Fitting a minibinder to the surface of Xre

The binder covers a patch of Xre, a helix-turn-helix transcriptional regulator, where small hydroxyl side chains lie beside hydrophobic and charged ones. Every structure and binding outcome here is computed, not measured.

The target: MDTFGKRMAALRKERKMTQEELAKLLSTSISVIGRYERDEMTPSIDVAKNISNHLNTTVGYLLGETDKADLFKDPVMLQRLAELDKMDSTEKSHILHVLDGFIKSVKLKNIAAL

The starting binder, 73 residues long: MSEEEKKRKEELKKEFLKIYKEMAYRAKVKQLGEEEGRKEFEEVARHIDGPAEVLTIEELERDVKSGKEVLAQ

Each step mutates the working design, the best so far, and is judged against it.

Step 1 puts glutamate in place of His47 and tyrosine in place of Pro51, in the binder's second helix. The histidine rests on target Asp46 and Val47, the proline on target Val32 and Met41. How does this affect the bound state?

Result: It is predicted to be stabilised, and this becomes the working design. Glu47 hydrogen-bonds to target Ser44. Tyr51 keeps proline's contacts and adds packing and a hydrogen bond with target Tyr36. Either mutation could be responsible.

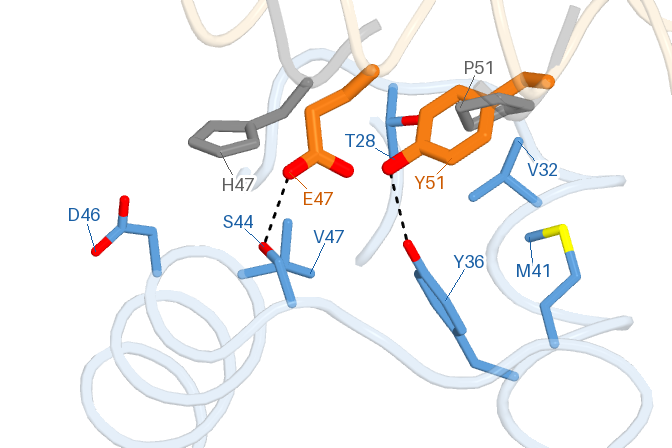
Glu47 and Tyr51 near target Val32, Tyr36, Met41 and Ser44, with old side chains gray, new ones orange and target residues blue. Dashes in these pictures mark polar contacts in a single prediction; the text goes by what most predictions agree on, which may be fewer bonds.

Step 2 tries valine in place of Ile19 and glutamate in place of Gly50, neither in steady contact with Xre. Briefly, what happens to binding?

Result: No real effect is predicted. The new residues also stay clear of the target, and neither is kept.

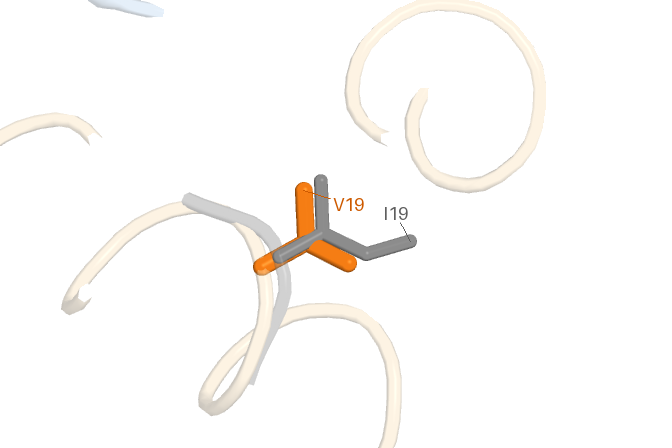
Valine in place of Ile19, with no target residue close enough to draw.

Step 3 puts isoleucine in place of Leu55, a loop residue lying against target Ser31 and Arg35, and glycine in place of Glu59, which touches that serine and forms salt bridges with target Arg35 and Arg38. How does the variant fare?

Result: Far worse in the prediction, with no reliable placement on Xre. Glycine removes the charge pairing and may loosen the third helix, though isoleucine could contribute.

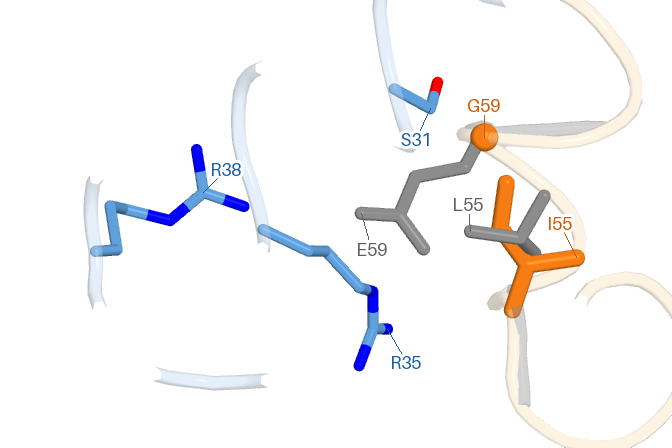
Ile55 and Gly59 overlaid on the earlier pose, beside target Ser31, Arg35 and Arg38.

Step 4 brings phenylalanine in place of Tyr20, which leans on target Thr28 and Ser29, and methionine in place of Asp63, which hydrogen-bonds to target Ser29 and Ser31. Is predicted binding tighter or looser?

Result: Much looser, and the pose is uncertain. Methionine cannot reproduce aspartate's hydrogen bonds, a plausible cause, but tyrosine's hydroxyl disappears too.

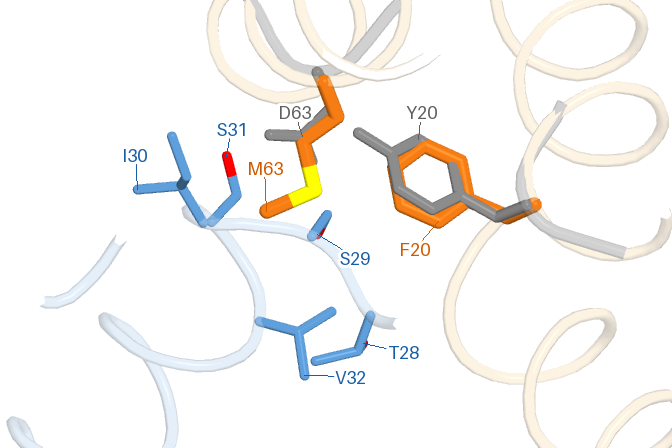
Phe20 and Met63 overlaid on the earlier pose, near target Thr28, Ser29 and Ser31.

Step 5 uses valine in place of Ala24 and leucine in place of Ala27. Both alanines, in the first helix, just graze target Ser27. What does this do to the strength of the complex?

Result: It is predicted to weaken greatly, leaving no convincing pose. There may be too little room for both larger side chains.

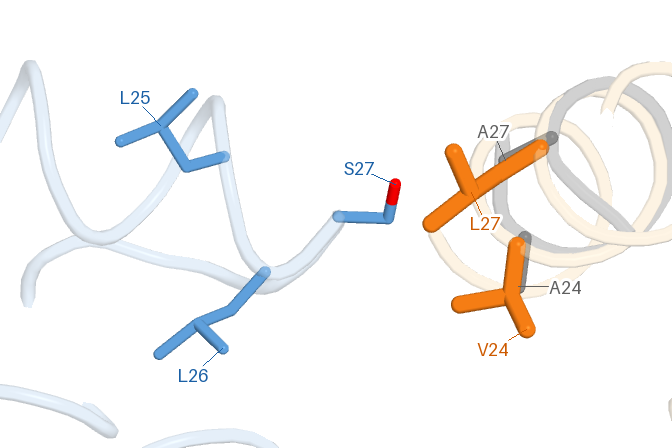
Val24 and Leu27 overlaid on the earlier pose, near target Leu25, Leu26 and Ser27.

Step 6 pairs isoleucine in place of Leu55, over target Ser31 and Arg35, with alanine in place of Arg62, which hydrogen-bonds to that serine. Should the variant keep, gain or lose binding?

Result: It is expected to lose a great deal, with no dependable pose. Ile55 also features in step 3, so its branching near the backbone may fit poorly, but both variants also remove a polar contact.

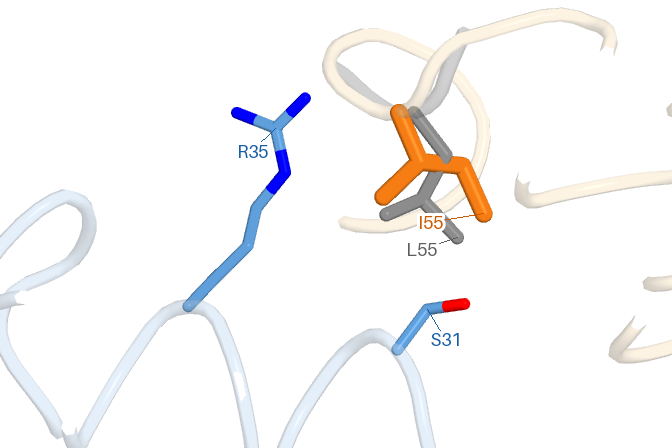
Ile55 overlaid on the earlier pose, beside target Ser31 and Arg35.

Step 7 places tyrosine in place of Phe16, which brushes target Ser29, and valine in place of Ala24, which skims target Ser27. What is the impact on the bound state?

Result: It is modelled as essentially unaltered, so the working design stays. Tyr16 packs against and hydrogen-bonds to target Ser29, and Val24 meets target Ser27, without a net gain. Valine's fit here casts suspicion on Leu27 in step 5.

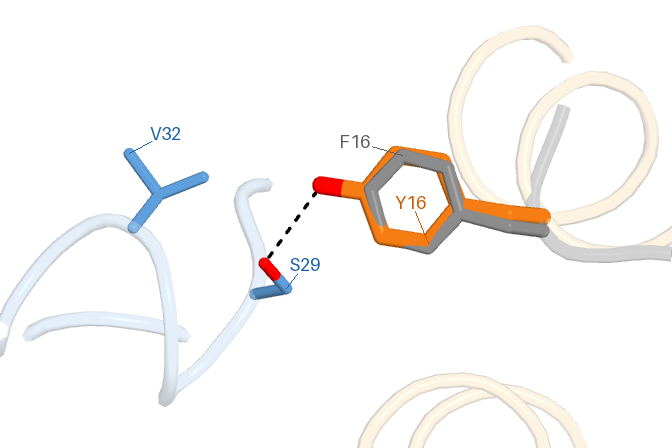
Tyr16 beside target Ser29 and Val32.

Step 8 tries threonine in place of Tyr20, over target Thr28 and Ser29, and methionine in place of Tyr51, over target Val32, Tyr36 and Met41. In short, what happens to binding?

Result: It is predicted to be badly impaired, and the binder finds no clear position. Losing two aromatic rings probably costs packing in both places.

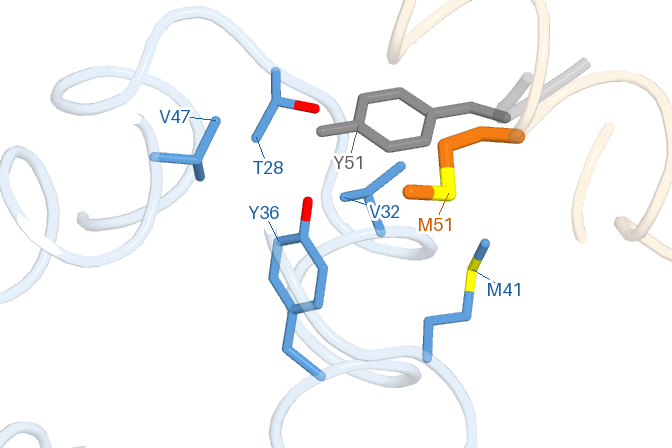
Met51 among target Val32, Tyr36 and Met41.

Step 9 puts arginine in place of Glu47, the partner of target Ser44, and alanine in place of Tyr51, which spans target Val32, Tyr36 and Met41. How does this compare with the working design?

Result: It is predicted to fare far worse. Arg47 rests on target Val47 without the serine bond, while Ala51 scarcely reaches target Val32. Losing both hydrogen bonds and much of the packing may explain it.

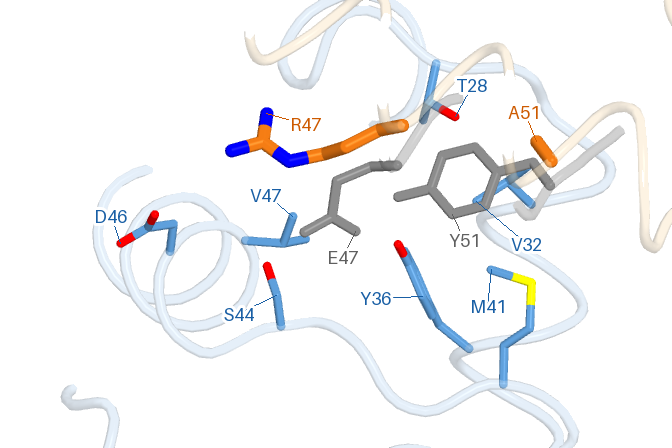
Arg47 and Ala51 near target Val32, Tyr36, Ser44 and Val47.

Step 10 takes glutamate in place of Met23, which lies against target Ser27, and isoleucine in place of Tyr51, the partner of target Tyr36. Is this a tighter or a looser binder?

Result: Far looser by prediction, with no trustworthy pose. A charge may be awkward at position 23, and isoleucine lacks tyrosine's reach and hydroxyl.

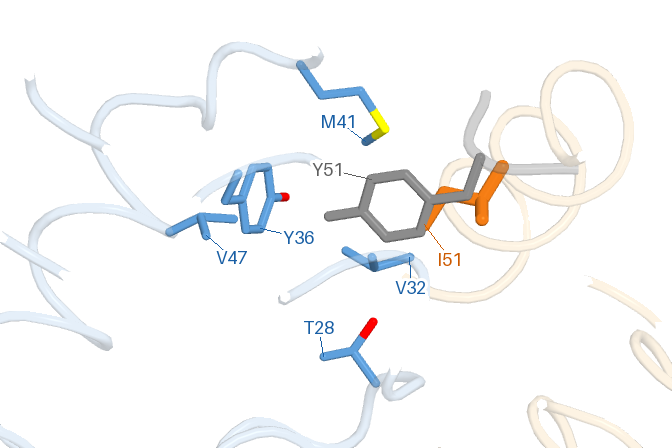
Ile51 among target Val32, Tyr36 and Met41.

Step 11 sets lysine in place of Tyr51, over target Val32, Tyr36 and Met41, and isoleucine in place of Val54, whose backbone hydrogen-bonds to target Arg35. What becomes of the strength of the complex?

Result: The prediction weakens sharply, and no pose is secure. Lysine brings charge to a largely hydrophobic patch, though isoleucine's extra bulk may also matter.

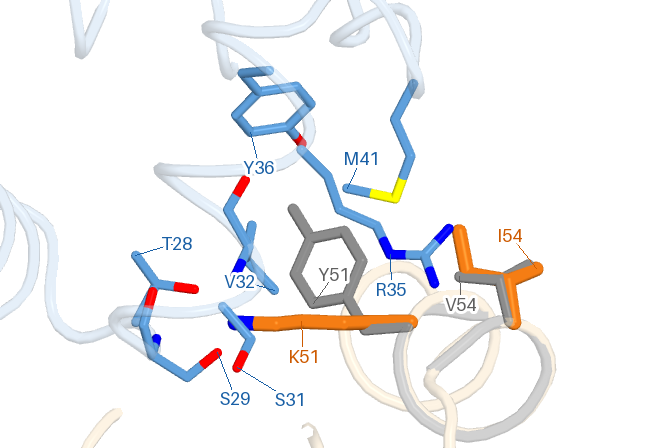
Lys51 and Ile54 overlaid on the earlier pose, near target Val32, Arg35, Tyr36 and Met41.

Step 12 combines tyrosine in place of Glu47, which bonds to target Ser44, with methionine in place of Asp63, which bonds to target Ser29 and Ser31. Is binding likely to be kept, gained or lost?

Result: A large loss is expected, with the placement unresolved. The echo of step 4 suggests that Asp63 matters, although it never changes alone.

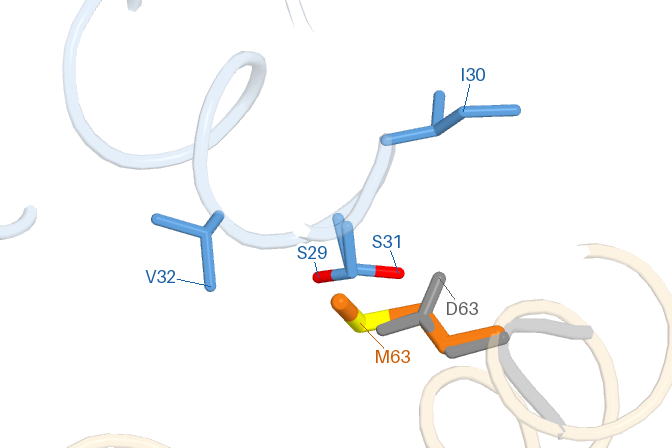
Met63 overlaid on the earlier pose, near target Ser29, Ile30 and Ser31.

Step 13 puts tyrosine in place of Phe16, in light contact with target Ser29, and leucine in place of Met23, which sits against target Ser27. How does the bound state respond?

Result: It is predicted to be stabilised, and both mutations join the working design. Tyr16 again packs and hydrogen-bonds at target Ser29, while Leu23 only grazes target Ser27. Since Tyr16 brings no net gain in step 7, the partner mutation seems to matter, though the contacts do not show why.

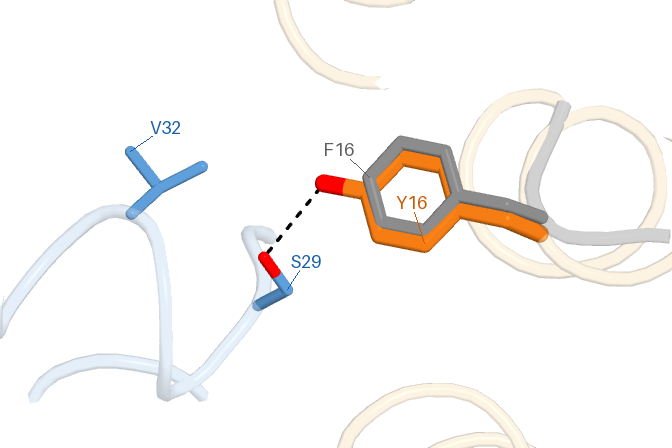
Tyr16 next to target Ser29 and Val32.

Step 14 tries valine in place of Ile48, which has no steady target contact, and alanine in place of Tyr51, which covers target Val32 and Met41 and bonds to target Tyr36. Any effect on binding?

Result: Little is predicted, and neither mutation is kept. Ala51 loses the hydrogen bond and only brushes target Val32 and Met41. The contacts do not explain this tolerance, but the tyrosine appears dispensable in this combination.

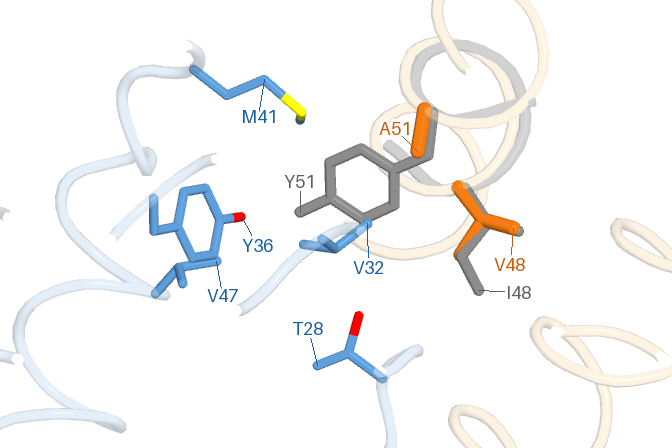
Val48 and Ala51, with target Val32, Tyr36, Met41 and Val47.

Step 15 again has alanine in place of Tyr51, on the same patch, now with glutamine in place of Ser66, which lightly touches target Glu20 and Ile30. How does this pairing fare?

Result: Worse, according to the prediction. Gln66 packs against and hydrogen-bonds to target Glu20, while Ala51 again makes only faint contact. The contrast with step 14 suggests that Gln66 is unhelpful despite its bond, or that Val48 compensates for the alanine.

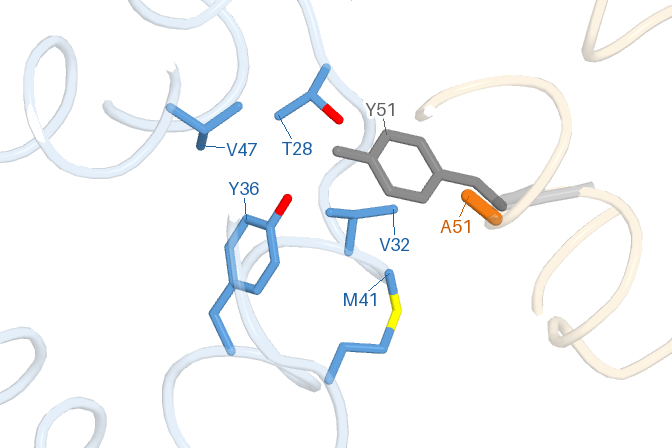
Ala51 facing target Val32, Tyr36 and Met41.

Step 16 uses valine in place of Ile19 and glutamine in place of Ala24, neither now in steady contact with Xre. Tighter or looser?

Result: Neither, as predicted affinity roughly matches the working design. Val19 stays clear, while Gln24 packs on target Ser27 and hydrogen-bonds to the backbone of target Leu26 and Ser27. Those bonds may merely replace ones to water.

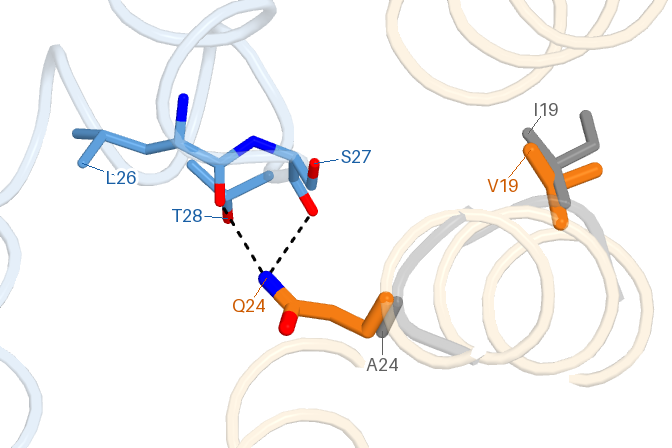
Val19 and Gln24, with target Leu26, Ser27 and Thr28.

The best design overall comes from step 13. It carries Tyr16, Leu23, Glu47 and Tyr51, outranks the start and has a confidently predicted interface.

Its sequence: MSEEEKKRKEELKKEYLKIYKELAYRAKVKQLGEEEGRKEFEEVAREIDGYAEVLTIEELERDVKSGKEVLAQ

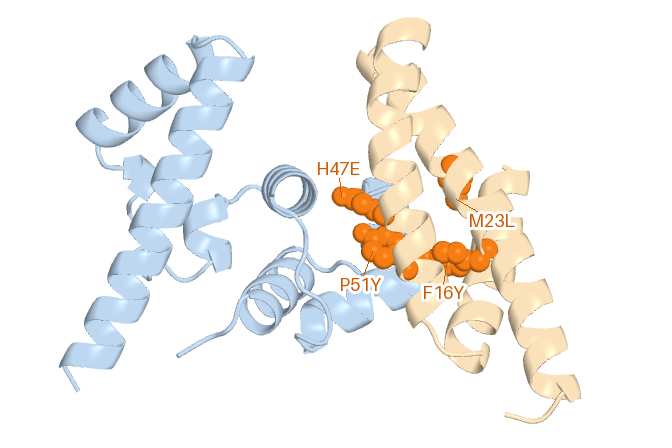
The final complex, with the target pale blue, the binder pale orange and side chains that differ from the start as orange spheres.

What does Xre want? The predictions favor polar partners for its Ser29 and Ser31, supplied by the binder's Tyr16, Arg62 and Asp63, and an acid at binder position 59 facing its Arg35 and Arg38. They favor keeping the binder's Leu55 against target Arg35, Val54 for its backbone bond to that arginine, and Tyr20 over target Thr28 and Ser29. Binder Glu47 suits target Ser44, and binder Tyr51 suits the patch of target Val32, Tyr36 and Met41, although alanine passes there in one combination. Leucine is favored at binder position 23 alongside Tyr16.

Mutations always come in pairs, so individual blame is tentative. Still, the predictions argue against binder variants with methionine at 63, isoleucine at 55, glycine at 59, leucine at 27, glutamate at 23, or methionine, isoleucine or lysine at 51. Extra hydrogen bonds from glutamine at 24 or 66 bring no predicted gain in the pairings tried.